# A nanobody against the helix and loops of a bacterial dehydratase

How do you cover nonpolar side chains when charged ones sit right beside them? That is the problem at this site on 4a-hydroxytetrahydrobiopterin dehydratase from Alphaproteobacteria, where a helix mixing greasy, acidic and basic residues lies near a strand and loops. Burying the greasy parts pays, but pulling water off a charge costs something unless a partner replaces it.

Target sequence: MDPICEACLETADPADQKDIDAFTASSKEWMLVVEDNTPKLTKVYKFANFEEAQDYTNKVSRLAEDVGHHPVIVLQWGSVQVTWWSHKIKNIHPLDLILAERCDLAYAETKQIQV

Starting nanobody (VHH): QVQLVETGGGLVQPGGSLRLSCAASGFTDDPFAMGWARQVPGKGLEWVSYILPLGFARYQDSVKGRFTISRDNAKSTVYLQMNSLKPEDTAVYYCATIQVYASEPEVEISWGQGTQVTVSS

A model of the two together, with the target as the first chain:
């Protein structure tokens, strides 16, 4: 299991807006959206078929279970949409930024970036 | 055009240390990951380590505990501190930037020119 920021798991404070802004500026395919007065980070990943999309969904699901924090995942033929926010604070938590980045890593690993 | 400038290679005795640096510029979009790969004589190119913007890093098993990757996002610079060097670490080390786009089937990798690291008694 890859390490995750333990201090992030213990804080209830929302992510600093400058950190959210830096993340979306550098990771431009992550979109900040507001639903029911709750800011959320969302991204759509593309795949050649349903089986590849399902395999990726399973990787994201394992990551979420290992951390104990879960996204909304929408699986369709050829695509997966992943949405992160913290229900407890109705906002974006530093953990959501970390997990969004880890979702990008999981996707990159399907493309042969292995160590 | 992306440019990657490596420094810090050289000759060192077994057990010694070296610190590699790589400054990157010319991106359209900031890289998702920065890292190092190496070309070991008689082998293919292999990933050594990479680091993500928020500090998550991965290492090849053979270097865990000996090598440390770090990144200065403001300077677009990645570092590799190599301690307890062994003869099998002898290689050309290439700095890399990795871009990942959800709409593209392949990652985009940009490579530096490489810097020689030689570990020899």
């Amino acid at each position: 299991m890859d390490p995750i920021c333990e201090a992030c798991l213990e804080t209830a404070d929302p992510a600093d807006q400058k950190d959210i802004d830096a993340f979306t500026a550098s990771s431009k395919e992550w979109m900040l959206v507001v639903e029911d007065n709750t800011p959320k980070l969302t991204k759509v990943y593309k795949f050649a078929n349903f089986e590849e999309a399902q395999d990726y969904t399973n990787k994201v699901s394992r990551l979420a279970e290992d951390v104990g924090h879960h996204p909304v995942i929408v699986l369709q033929w050829g695509s997966v949409q992943v949405t992160w926010w913290s229900h407890k604070i109705k906002n974006i938590h530093p953990l959501d930024l970390i997990l969004a980045e880890r979702c990008d890593l999981a996707y990159a690993e399907t493309k042969q970036i292995q160590v | 055009q992306v440019q990657l400038v490596e420094t810090g290679g050289g000759l060192v005795q077994p057990g010694g240390s070296l610190r590699l640096s790589c400054a990157a510029s010319g991106f359209t979009d900031d890289p998702f990951a920065m890292g190092w790969a190496r070309q070991v004589p008689g082998k293919g190119l292999e990933w050594v380590s990479y680091i993500l913007p928020l500090g998550f890093a991965r290492y090849q098993d053979s270097v865990k505990g000996r090598f440390t990757i770090s990144r200065d996002n403001a300077k677009s610079t990645v570092y590799l501190q190599m301690n307890s060097l062994k003869p099998e670490d002898t290689a050309v080390y290439y700095c890399a930037t990795i871009q990942v786009y959800a709409s593209e089937p392949e990652v985009e990798i940009s490579w530096g020119q490489g810097t020689q690291v030689t570990v020899s008694s």

Every structure and every effect on binding here is a computational call, not a measurement. Numbering runs sequentially along each chain rather than by an antibody scheme. Each trial starts from, and is compared with, the best design so far, the baseline.

## CDR2 and the neighbouring loops

The L52Y/R58S mutant should bind the target less avidly than the starting design. In CDR2, it swaps a leucine for an aromatic ring and removes a positive charge. Neither design docks reliably, so contacts cannot explain the loss.

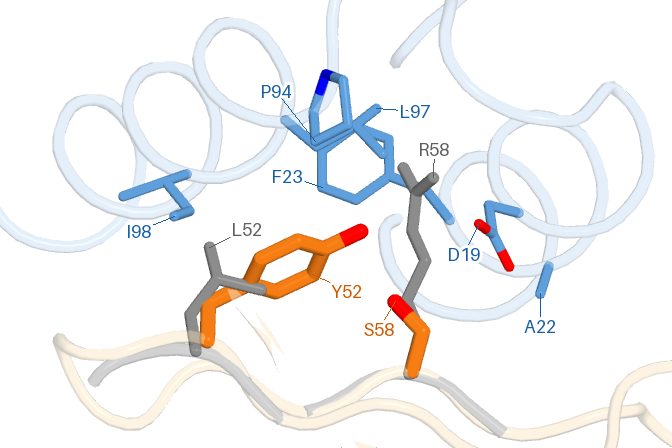
L52Y and R58S near target Phe23, Leu97 and Ile98, with the old binder laid onto the new pose, old side chains gray, new ones orange and target residues blue. Dashes in these pictures mark polar contacts in a single prediction; the text counts only contacts that most of the models share.

The complex with the binder bearing L54I is likely looser than with the baseline. This CDR2 mutation only moves a side-chain branch closer to the backbone. With the binding mode still uncertain, the reason stays open.

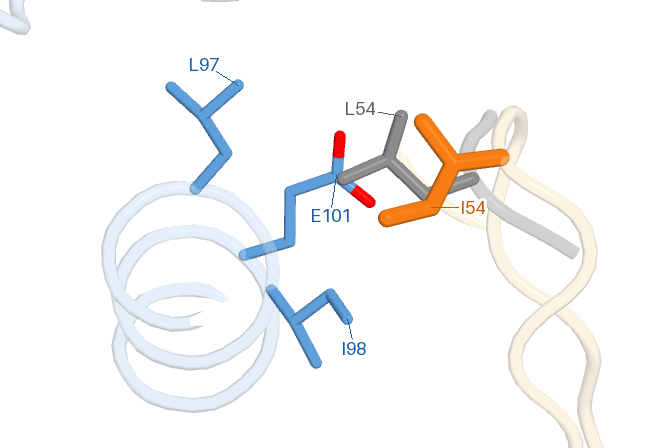
L54I with target Leu97, Ile98 and Glu101.

With L52F in CDR2 and P105L in CDR3, the binder is predicted to bind worse. Both mutations add nonpolar bulk, but there is again no trustworthy pose to interpret, and the starting design remains the baseline.

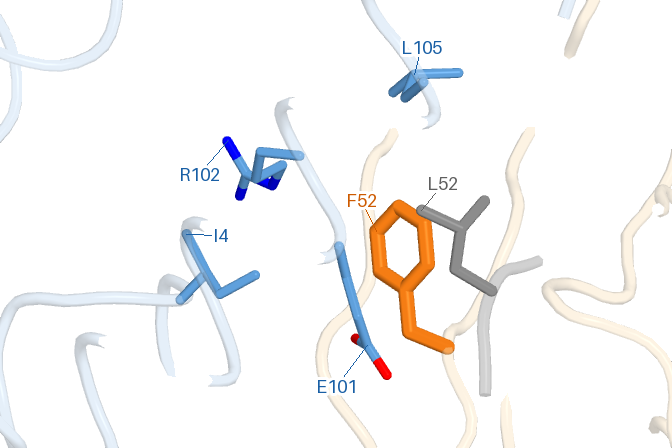
L52F with target Ile4, Glu101, Arg102 and Leu105.

Next up are A33I in CDR1 and F56Y in CDR2, which together improve predicted binding. The nanobody now takes a credible position on the helix: its Tyr56 rests against target Arg102 and Leu105, while its Ile33 just grazes that leucine. An aromatic ring suits both leucine and the flat end of arginine, but phenylalanine has a ring too, and neither mutation is tested alone. Both are carried forward.

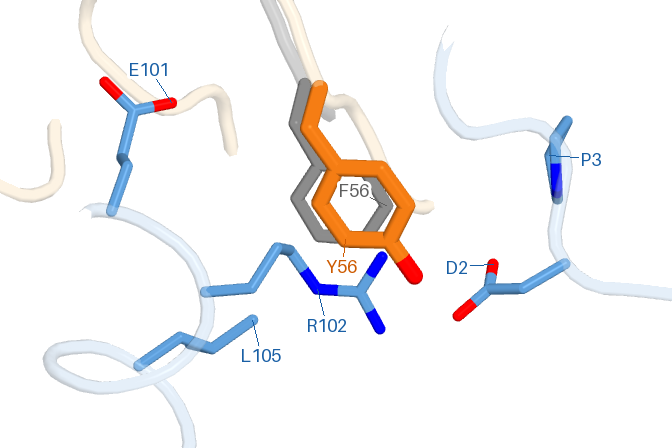
F56Y with target Glu101, Arg102 and Leu105.

## CDR3 and the target's Glu29 loop

When Y101D is introduced, the modelled complex is weaker. Binder Tyr101 only brushes target Glu29 and Tyr107, whereas aspartate puts a negative charge close to that glutamate. The repulsion probably outweighs a new hydrogen bond from binder Trp47 to the backbone of target Gln114.

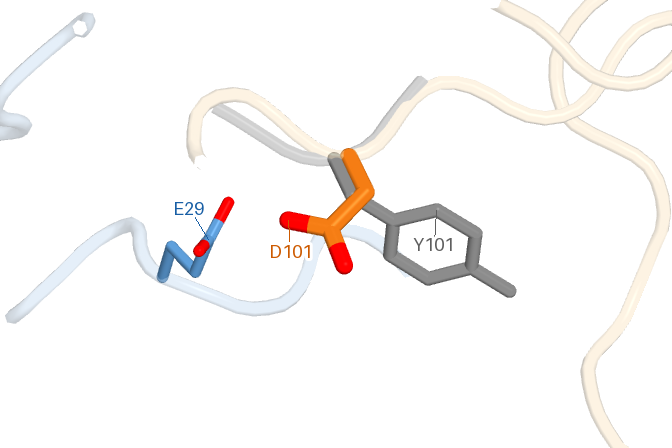
Y101D with target Glu29.

For T28S with A102I, the computed verdict is a large loss. Binder Thr28, in CDR1, has no lasting target contact. Binder Ala102, however, uses its backbone to hydrogen-bond with target Glu29 and with the backbone of target Lys46 in the strand. Such bonds need a close approach, which a bulky isoleucine may prevent. The mutant has no dependable pose, though, and the two mutations cannot be separated.

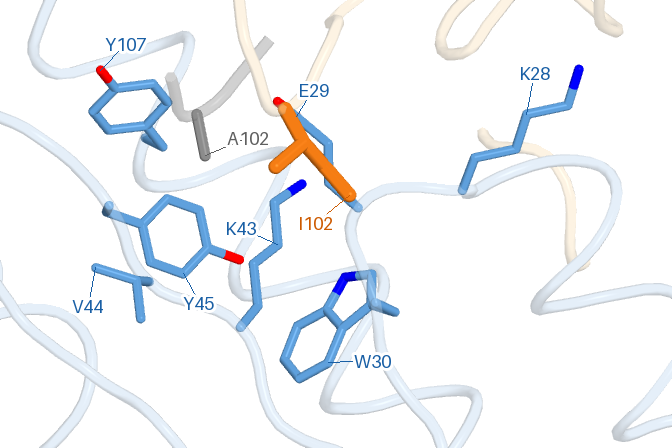
A102I laid onto the earlier design's pose, near target Glu29, Lys43, Tyr45 and Tyr107.

The A102Y/V107Y mutant should bind far less avidly than the baseline. It enlarges the same alanine along with binder Val107, which fits against target Ala108 and Ile113. Crowding at either position could explain why it no longer docks convincingly.

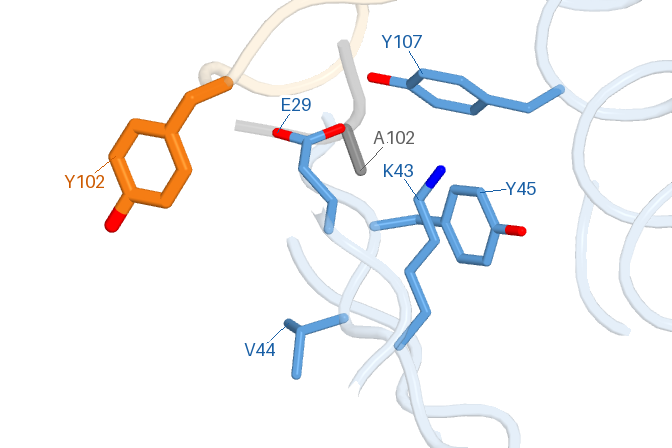
A102Y laid onto the earlier design's pose, near target Glu29, Lys43, Tyr45 and Tyr107.

## Along the target's helix and strand

The complex bearing P53A is likely looser than with the baseline. Binder Pro53 lies against target Glu101 in the helix, and with alanine the pose becomes uncertain. Proline may supply both a contact surface and a backbone restraint that shapes CDR2.

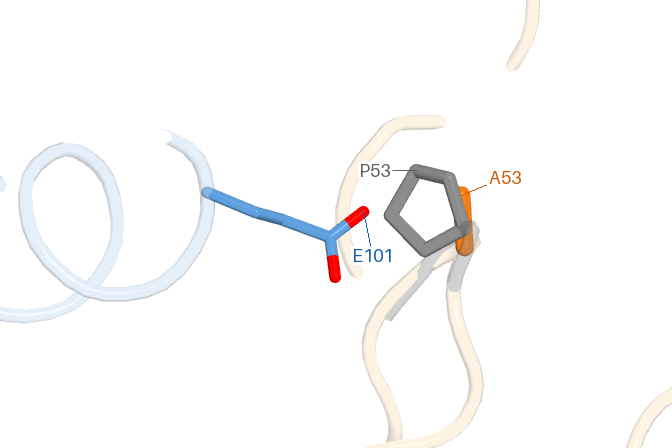
P53A with target Glu101.

With P105N in place, the binder is expected to bind far better. This CDR3 proline has no consistent contact, whereas asparagine settles against target Lys46 and Phe47 and hydrogen-bonds to target Tyr107 and Lys111. Its amide, able both to donate and to accept hydrogen bonds, seems well matched to those polar partners.

Elsewhere, target Glu109 gains a hydrogen bond from binder Tyr50 and a salt bridge with binder Arg58, while binder Ala102 meets target Tyr107. That suggests the whole interface seats better. P105N joins the baseline.

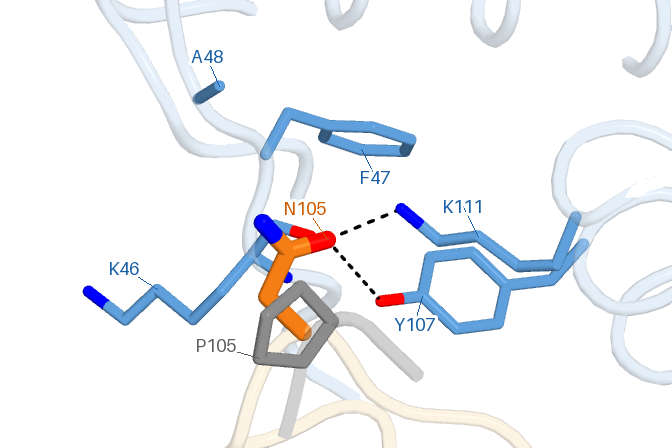
P105N with target Lys46, Phe47, Tyr107 and Lys111.

Now consider L52I with S103W, a pairing that improves computed binding. Binder Ile52 touches target Glu101 and Leu105, as leucine does. At binder position 103, tryptophan gives up serine's side-chain hydrogen bond to target Glu29, keeps the backbone one, and lies against target Val44 and Lys46. A broad ring plausibly suits valine and the hydrocarbon stem of lysine, though the credit belongs to the pair.

Binder Ile33 also closes onto target Leu105, and binder Tyr50 adds packing with target Glu109 and a hydrogen bond to the backbone of target Ile113. Both mutations are kept.

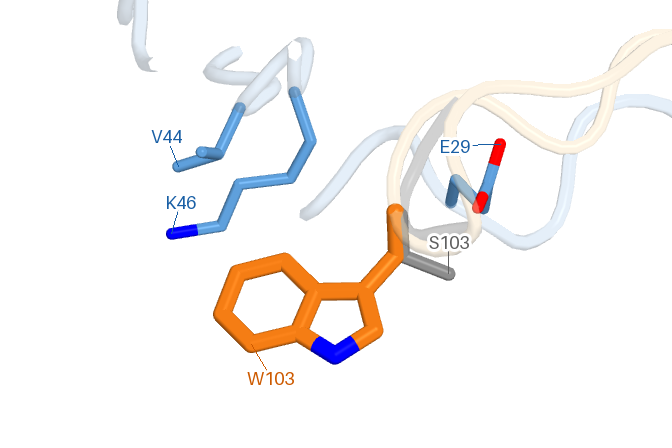
S103W with target Glu29, Val44 and Lys46.

## From the target's tail to its Glu29 loop

When Y50H and Y56S are introduced, the predicted complex is much weaker. Binder Tyr50 spans target Leu105, Glu109 and the tail from Ile113 to Val115, hydrogen-bonding to the glutamate and the tail's backbone. Histidine retains only the packing with target Leu105 and Val115. Binder Ser56 keeps tyrosine's hydrogen bond to target Arg102 but lacks the ring that covers it and target Leu105.

The pose shifts, and the binder's framework residues Trp47 and Gln60 each lose a tail contact. The smaller side chains apparently cannot fill the space the tyrosines occupy.

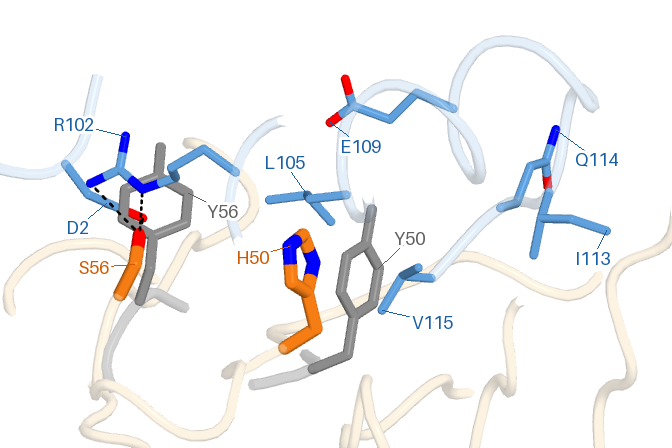
Y50H and Y56S with target Arg102, Leu105, Glu109 and Ile113 to Val115.

For R58F with W103E, the modelled verdict is a large loss. Binder Arg58 sits near the like charge of target Arg102 but forms a salt bridge with target Glu109. Phenylalanine trades both for contact with target Arg102 and Leu105. Binder Glu103 keeps the backbone hydrogen bond to target Glu29, but sets acid beside acid and abandons target Val44 and Lys46.

The salt bridge from binder Asp29 to target Lys28 also disappears. Either mutation could be costly, and some new CDR3 packing on the helix evidently does not compensate.

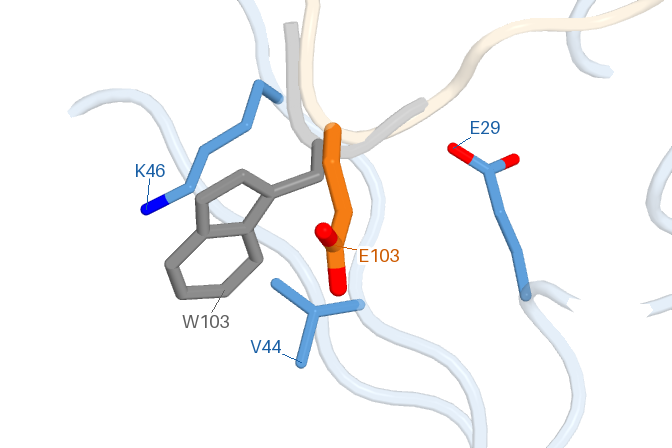
W103E with target Glu29, Val44 and Lys46.

## Around target Tyr107

The A102H mutant should bind far less avidly than the baseline. Histidine touches target Glu29, Lys43 and Tyr107 and hydrogen-bonds to the lysine, but alanine's backbone bonds to target Glu29 and Lys46 are gone. Contacts along the target's tail rearrange too. This trial isolates binder position 102 and agrees with the isoleucine and tyrosine trials: a larger side chain probably holds the backbone away from the strand.

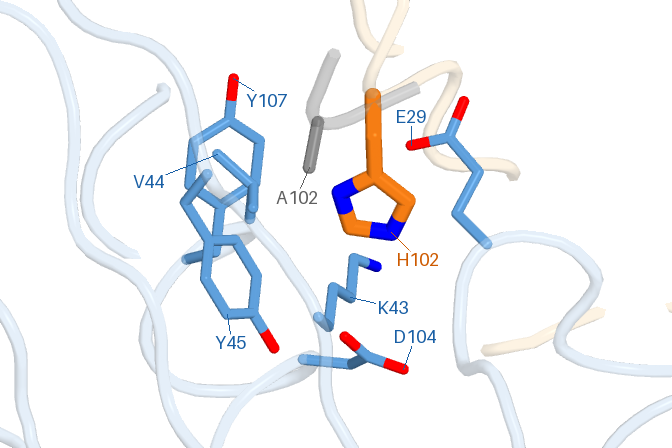
A102H with target Glu29, Lys43, Tyr45 and Tyr107.

The complex bearing D30L and N105L is likely looser than with the baseline. Binder Asp30 only skims target Ser26, and leucine there finds no stable partner. Binder Leu105 still meets target Lys46 and Phe47 but cannot make asparagine's hydrogen bonds to target Tyr107 and Lys111. The backbone bond from binder Glu106 to target Tyr107 also goes. Those missing bonds are a reasonable explanation, although D30L may contribute.

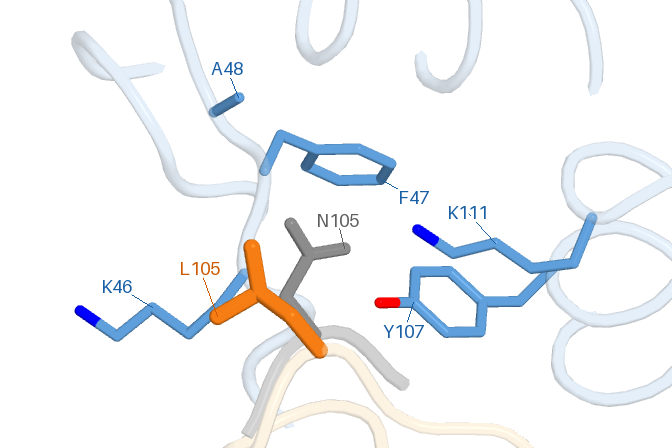
N105L with target Lys46, Phe47, Tyr107 and Lys111.

With L54I and V100P in place, the binder is predicted to bind far worse. In the baseline, binder Leu54 nestles against target Leu97, Ile98 and Glu101, with a backbone hydrogen bond to the glutamate, and binder Val100 contacts target Tyr107. The mutant cannot be placed reliably. Proline may distort CDR3, but L54I alone is already unfavorable in the starting design, so either could be responsible.

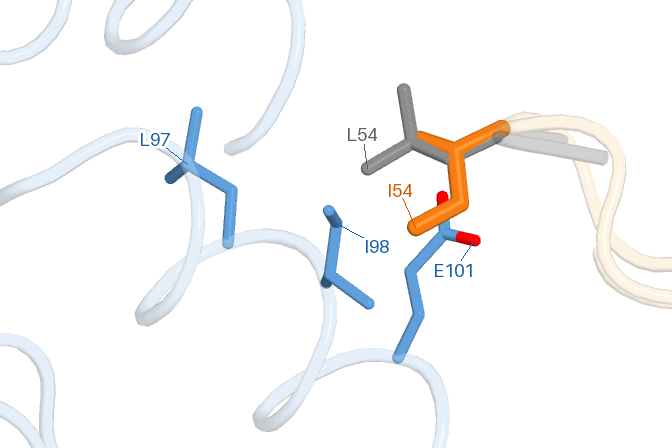
L54I laid onto the earlier design's pose, near target Leu97, Ile98 and Glu101.

Then there is E106Y, which leaves predicted binding about the same. Either residue hydrogen-bonds to target Tyr107 through its backbone, which may be why the side chain matters little. The baseline keeps its glutamate.

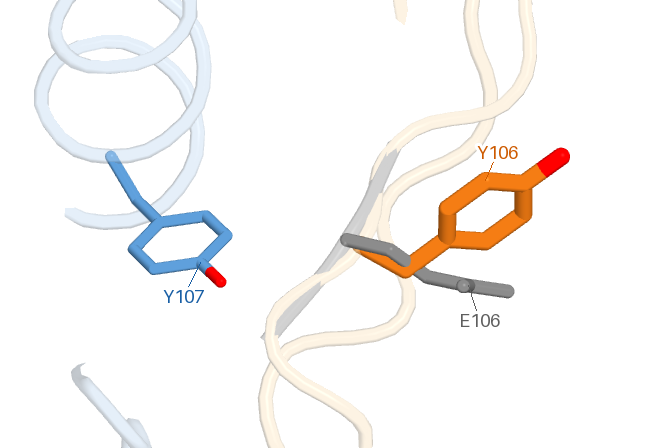
E106Y with target Tyr107.

## The whole interface

The best design carries A33I, L52I, F56Y, S103W and P105N. It has a confidently modelled interface and is predicted to bind far better than the start.

Final sequence: QVQLVETGGGLVQPGGSLRLSCAASGFTDDPFIMGWARQVPGKGLEWVSYIIPLGYARYQDSVKGRFTISRDNAKSTVYLQMNSLKPEDTAVYYCATIQVYAWENEVEISWGQGTQVTVSS

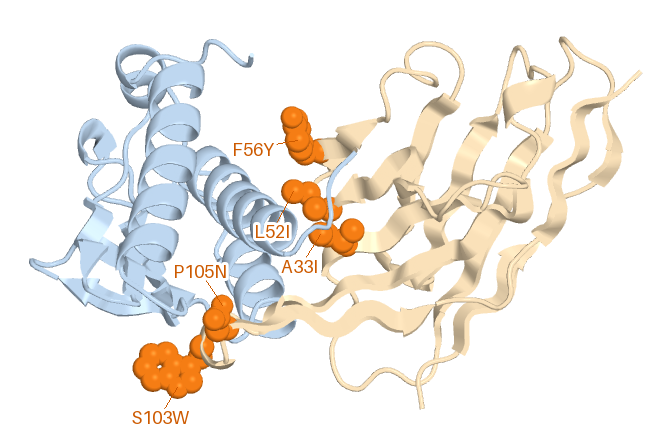
The final complex, with the target pale blue, the binder pale orange and side chains that differ from the start as orange spheres.

Along the target's helix and tail, the predictions favor nonpolar coverage with polar partners built in. That means tyrosines at binder positions 50 and 56, aliphatic side chains at 33 and 52, and retention of Pro53 and Leu54. Binder Arg58 pairs with target Glu109, while binder Trp47 and Val107 help cover the tail.

At the strand, they favor a small residue at binder position 102, whose backbone can reach that of target Lys46, and asparagine at 105 to hydrogen-bond with target Tyr107 and Lys111. Tryptophan fits at binder position 103, though its gain comes only in company with L52I.

They argue against bulk at binder position 102, shrinking the two tyrosines together, and adding acids at 101 or probably 103, beside target Glu29. At this site, extra packing looks like a poor trade when it costs the backbone hydrogen bonds that hold CDR3 against the target.